The target is a DUF7344 domain-containing protein from Haloarculaceae.

Target sequence: MSPASDGGSDTSLSREEMYSLLASRWRRYTLYCLFVYTTPVSLATVADTVAEFEHGVPAETIPDERLTVYMRLYHTHVPKLASAGVVDYDQSEDTLSPDTGLAQLEPYLRADALDDLDDHGSWPIER

Starting minibinder: MPKYREPKLGEELSEEELEEAIKAIKESADKFAVQAGPESSFVFIAFEKDGEIDFRLYRRKKEQ

This is the structural model for those sequences.
């Protein structure tokens, strides 16, 4: 048995890793869900929410699009977020929860949210 | 006069309740943004208050 490494490094995300994780609109939308839903939250619920963010209509009216979102989350985005320690994915329950790395992204996600929503905001408020 | 009450998480809101909730946030926040189309199932709000950014998601009650 090889000795274990004693380099107990902080699992902090590098700047490059943070930018990479935040580069995807669907990853950002996924993480916004974790700020507003009680967690653990089902991946299906997250996919519905992301599909509605993306398309502006109820997910039930666009079943092919929400399936596409679910499959991308399941096969690509959730594994990437989980391997970076940002989310905890429970395969048996098919649920997401925040993991410790999310706190490092949170200030950037919160700042990005104003710009993300401002580009799509259409609720009848001033203007 | 009815007083504004912050909706509970997961509560479905009528259009009037949504307008009141958005107005309350708009009046107290330094910045805010809202994502919702006229037919969307929810309204998602991001806002900055006292240097902190927070979020709300409200479910839209379907009209008949």

Every structure and binding effect described here is a computational prediction, not a measurement.

In round 1, the binder with E15N+F47Y is predicted to roughly match the starting design, which remains the running best. Binder Glu15, in the helix, only grazes target Trp123, and Asn15 makes no lasting contact. On strand 2, either ring at position 47 just brushes target Leu114, so there is probably little to gain or lose.

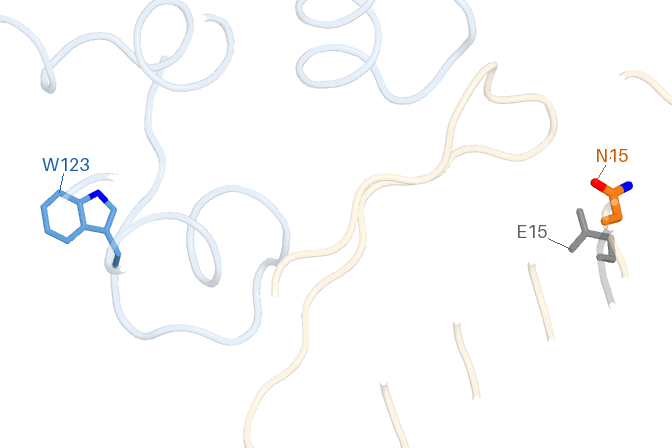
E15N beside target Trp123, with the old side chain in gray, the new one in orange and the target in blue. In every panel, a dashed line is a polar contact in that particular model; the description keeps to bonds found in a majority of the models.

Round 2 tries F44M+E48P+I53V+R60T, and predicted affinity is compromised. In the running best, binder Phe44 sits against target Tyr32, Val36, Phe53 and Leu117, while binder Ile53 meets target Arg110, binder Arg60 meets target Trp123, and binder Glu48 is peripheral. The variant cannot be placed reliably on the target, so contacts cannot tell us which substitution hurts.

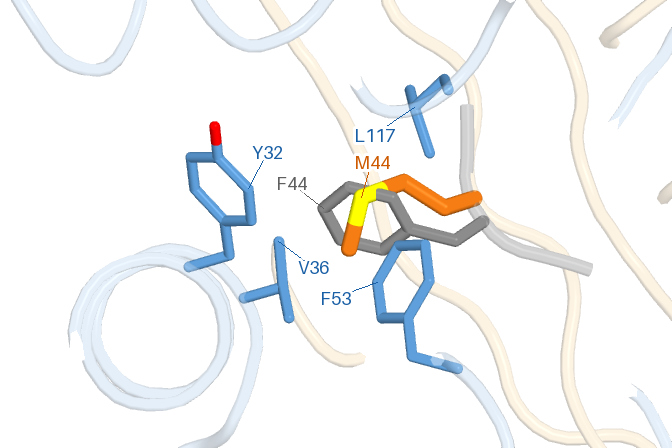
F44M with target Tyr32, Val36, Phe53 and Leu117.

Applied in round 3, E19V is predicted to be about neutral for binding and is not kept. Valine at this helix position rests on target Trp123, which the glutamate hardly reached. Binder Glu15 also gains contact with that ring while binder Val34 loses it, which looks like an even trade.

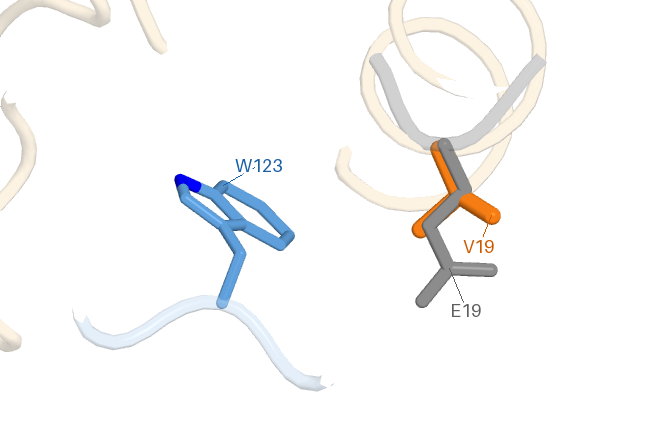
E19V next to target Trp123.

With F42K+F44L in round 4, predicted affinity rises, and both strand 2 substitutions carry forward. Binder Lys42 still lies against target Thr49, Glu52 and Phe53, but adds a salt bridge and a backbone hydrogen bond to Glu52. Lysine plausibly suits this spot because it offers a greasy stem with a positive tip. Leu44 keeps the partners Phe44 had, and binder Leu9 picks up target Val36. The credit cannot be split between the two substitutions.

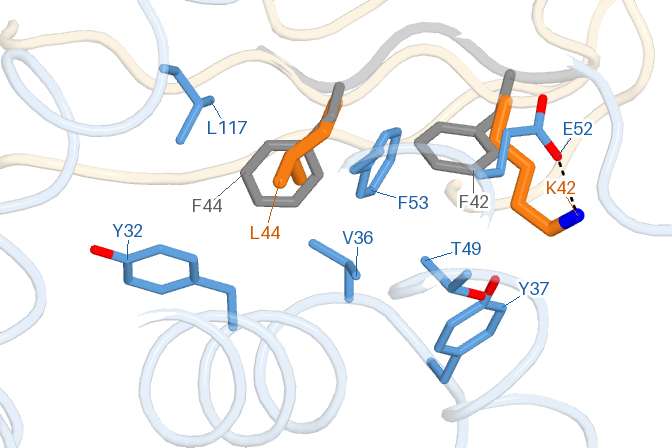
F42K+F44L among target Tyr32, Val36, Thr49, Glu52, Phe53 and Leu117.

In round 5, the binder with Q35F+E39N+K42F+L44F is predicted to underperform the running best. On strand 1, binder Gln35 hydrogen-bonds to target Tyr29 and the backbone of Phe53. Phenylalanine can do neither, and reaches target Trp123 and Ile125 in a shifted pose. Restoring the rings at 42 and 44 also removes the Lys42 salt bridge, while loop position 39 stays marginal. The lost polar bonds are a reasonable suspect.

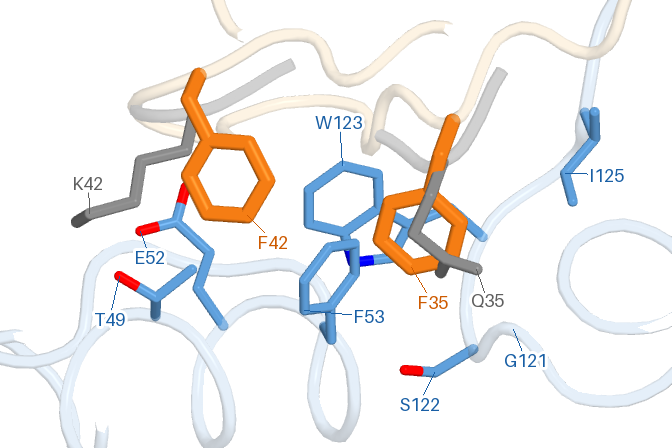
Q35F+K42F with target Thr49, Glu52, Phe53, Trp123 and Ile125.

Round 6 is L9V alone, and modelled affinity is compromised. This binder loop residue touches target Val36 either way, so the contacts do not explain the drop. Perhaps the shorter valine fits less snugly.

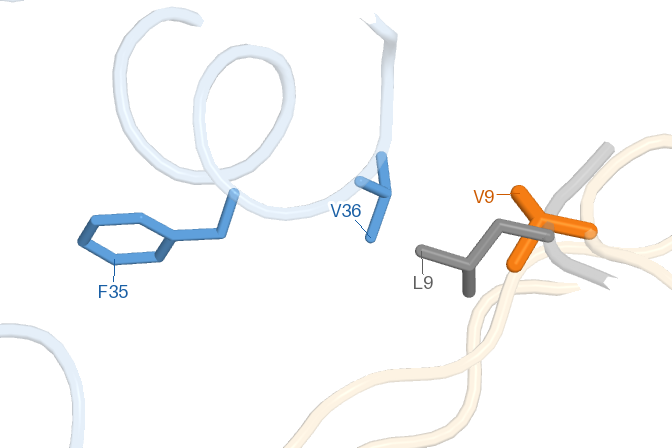
L9V beside target Phe35 and Val36.

In round 7, F55L is predicted to be beneficial for binding and joins the running best. On strand 3, binder Phe55 touched target Tyr32, Phe35, Val36, Arg110 and Ala113, of which leucine keeps Tyr32, Arg110 and Ala113. Binder Ala46 and Ile53 now reach target Leu114, and Ile53 also meets target Ala111, though binder Leu44 loses target Tyr32. The smaller side chain may let the sheet settle closer to the target helix carrying Leu114.

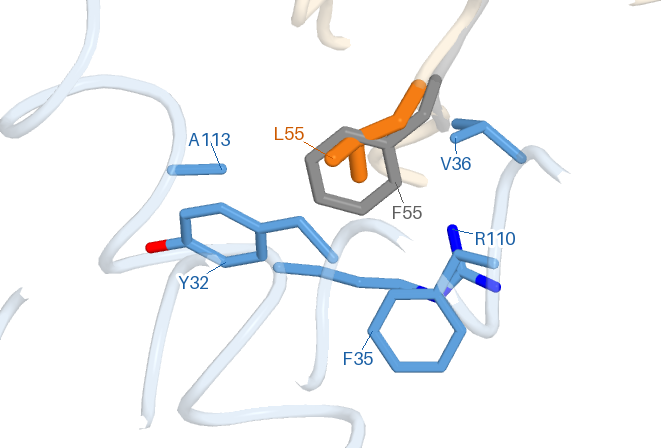
F55L among target Tyr32, Phe35, Val36, Arg110 and Ala113.

With I22N+L44F in round 8, computed affinity falls sharply. Binder Ile22, in the helix, leaned on target Trp123. The polar asparagine lets go, and binder Leu18, Val34 and Arg60 lose the ring too. Phe44, meanwhile, adds target Tyr32 and Val36 to that position's partners. The collapse around Trp123 seems the likelier cause, although neither substitution is isolated.

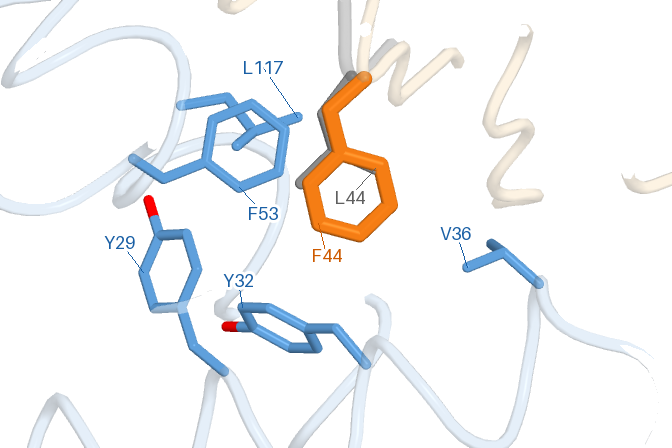
L44F with target Tyr29, Tyr32, Val36, Phe53 and Leu117.

In round 9, the binder with S41P is predicted to outbind the running best and replaces it. Binder Ser41, in a loop, hydrogen-bonded to target Glu52, whereas proline nestles against target Glu52 and Pro58. Binder Ser40 and Lys42 also give up some contact with Glu52, but the salt bridge survives. A stiffer loop with a good nonpolar fit may be worth more than the lost hydrogen bonds.

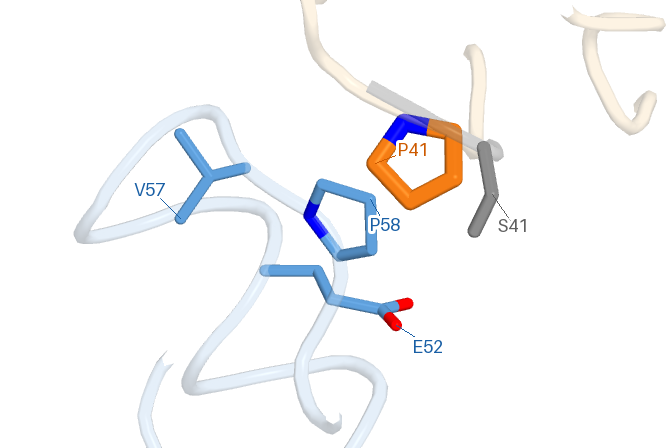
S41P beside target Glu52, Val57 and Pro58.

Round 10 brings Q35L+E39N+S40A+P41K, and predicted affinity is badly compromised. Binder Leu35 fills the glutamine's place but cannot hydrogen-bond to target Tyr29. In the binder loop, Asn39 stays peripheral, Ala40 keeps the backbone bond to target Gly56, and Lys41 gains a backbone bond to target Glu52 and a salt bridge to target Glu60. These gains apparently fail to cover the loss of the amide, the proline or both.

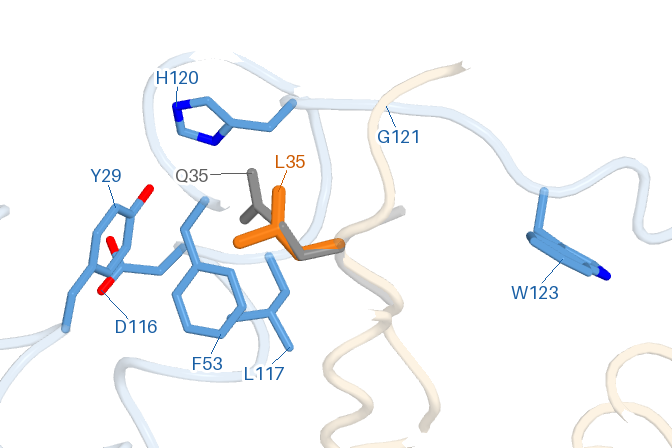
Q35L with target Tyr29, Phe53, Leu117 and His120.

Applied in round 11, Q35M+I53V is predicted to be strongly detrimental to binding. Binder Met35 keeps the glutamine's neighbors without its hydrogen bond to target Tyr29. On strand 3, Val53 retains the backbone bond to target Arg110 but, being a carbon smaller, no longer reaches target Ala111. Binder Lys42 also slips off target Phe53. Both substitutions could contribute.

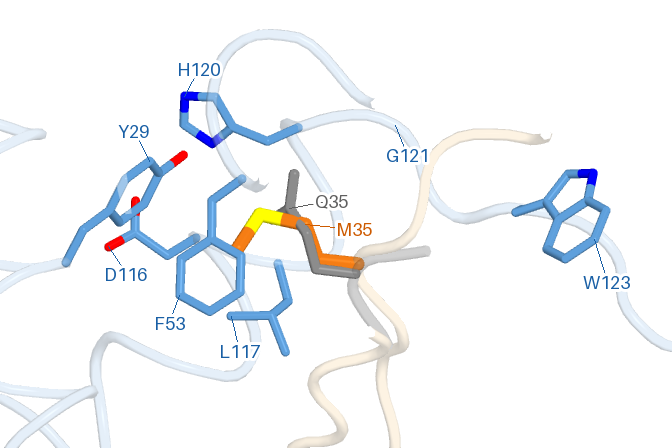
Q35M near target Tyr29, Phe53, Leu117 and Trp123.

With L55Y in round 12, expected affinity falls steeply. Binder Tyr55 still touches target Tyr32 and Phe35 but exchanges Ala113 for Val36. Farther off, binder Gln35 loses target Tyr29 entirely and binder Lys42 loses target Phe53. Leucine has now beaten two aromatics here, suggesting that a ring is too bulky for the sheet to seat well.

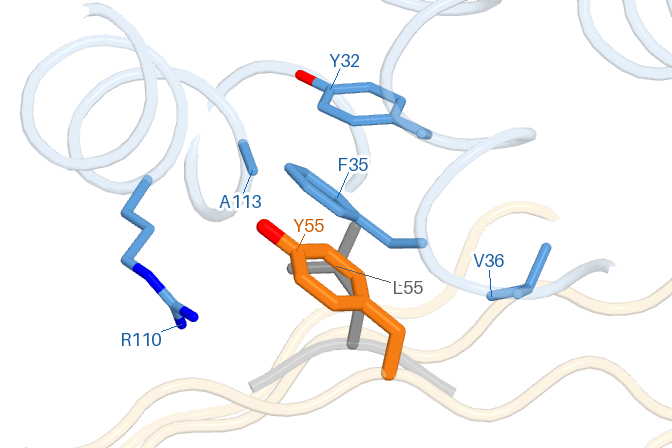
L55Y among target Tyr32, Phe35, Val36, Arg110 and Ala113.

In round 13, the binder with Q35M alone is predicted to bind less well than the running best. Methionine adds contact with target His120, but the Tyr29 hydrogen bond is gone, and binder Ala33 and Lys42 lose target Leu114 and Phe53, respectively. This supports a role for glutamine's amide beyond filling space. The drop is milder than in round 11, implying that I53V did additional harm there.

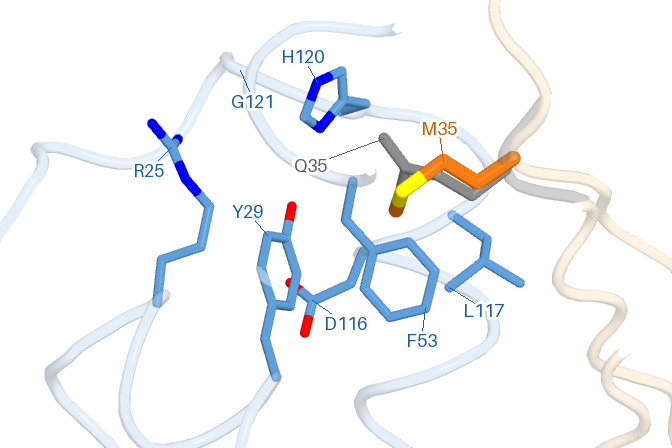
Q35M with target Arg25, Tyr29, Phe53, Leu117 and His120.

Round 14 tests G37L, which leaves computed affinity compromised. Binder Gly37, in a loop, had no stable partner. Leucine reaches target Gly56, and binder Leu9 gains target Tyr37. Added contacts do not account for a loss, though the loop may accommodate a large side chain poorly.

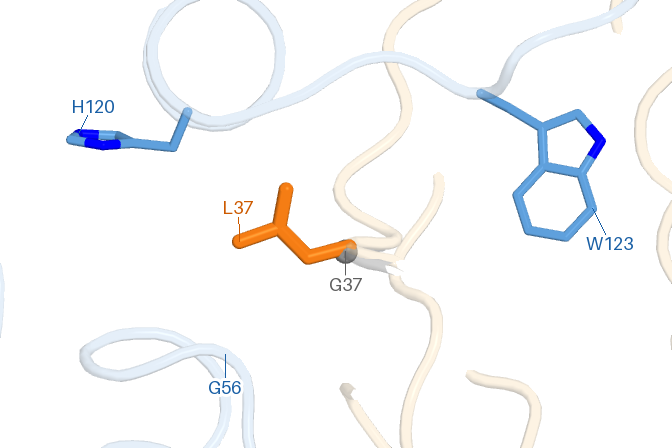
G37L near target Gly56, His120 and Trp123.

In round 15, K23F+G37A+L44M+E48P is predicted to benefit binding, and all four carry forward. Binder Ala37 touches target Gly56 with less bulk than leucine. Flexible Met44 keeps target Phe53 and Leu117 and swaps Val36 for Tyr32, while binder Leu55 picks up Val36. Neither Phe23 in the helix nor Pro48 on strand 2 holds onto the target. Binder Ile53 loses target Ala111, and binder Asp54 loses its salt bridge to target Arg110. No single substitution can claim the gain, and Met44 and Pro48 both appeared in the losing round 2 variant, so the accompanying changes seem to matter.

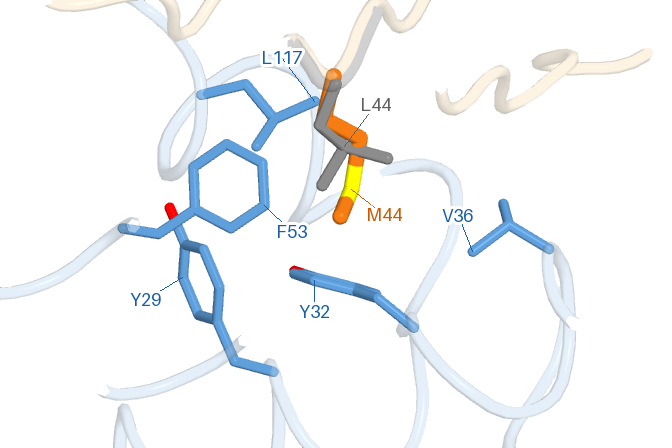
L44M among target Tyr29, Tyr32, Val36, Phe53 and Leu117.

With A46S in round 16, modelled affinity falls a long way, so the running best stands. Binder Ala46, on strand 2, sets its methyl group against target Ala113. The serine variant yields no trustworthy pose, so the explanation is tentative: a hydroxyl may be costly to bury in a tight nonpolar spot.

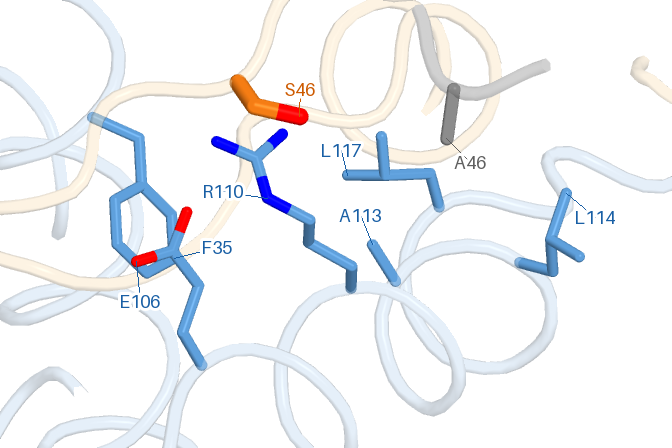
A46S laid onto the earlier design's pose, with target Phe35, Arg110, Ala113, Leu114 and Leu117.

The overall best is the round 15 design, K23F+G37A+S41P+F42K+F44M+E48P+F55L relative to the start. It is predicted to bind far better than the starting design, with a confidently modelled interface.

Final sequence: MPKYREPKLGEELSEEELEEAIFAIKESADKFAVQAAPESPKVMIAFPKDGEIDLRLYRRKKEQ

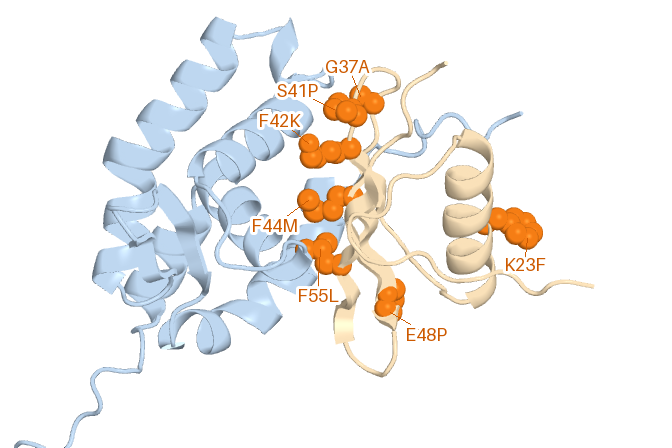
The whole final complex, with the target in pale blue, the binder in pale orange and side chains that differ from the start as orange spheres.

For this target, the predictions favor a binder sheet with moderately sized nonpolar side chains: methionine or leucine at 44 against target Phe53 and Leu117, alanine at 46 against target Ala113, isoleucine at 53 against target Arg110 and Leu114, and leucine at 55 against target Tyr32. Around that core, they favor keeping binder Leu9 on target Val36, and binder Leu18, Ile22 and Val34 on target Trp123. The polar side chains that appear worth keeping are binder Gln35, bonded to target Tyr29 and the Phe53 backbone, and binder Lys42, paired with target Glu52. The binder loop facing target Gly56 and Pro58 fares best with proline at 41 and something small at 37.

In the binder, the predictions argue against aromatics at 55, nonpolar replacements at 35, leucine at 37, serine at 46 and valine at 9, and probably also against valine at 53 and a polar residue at 22.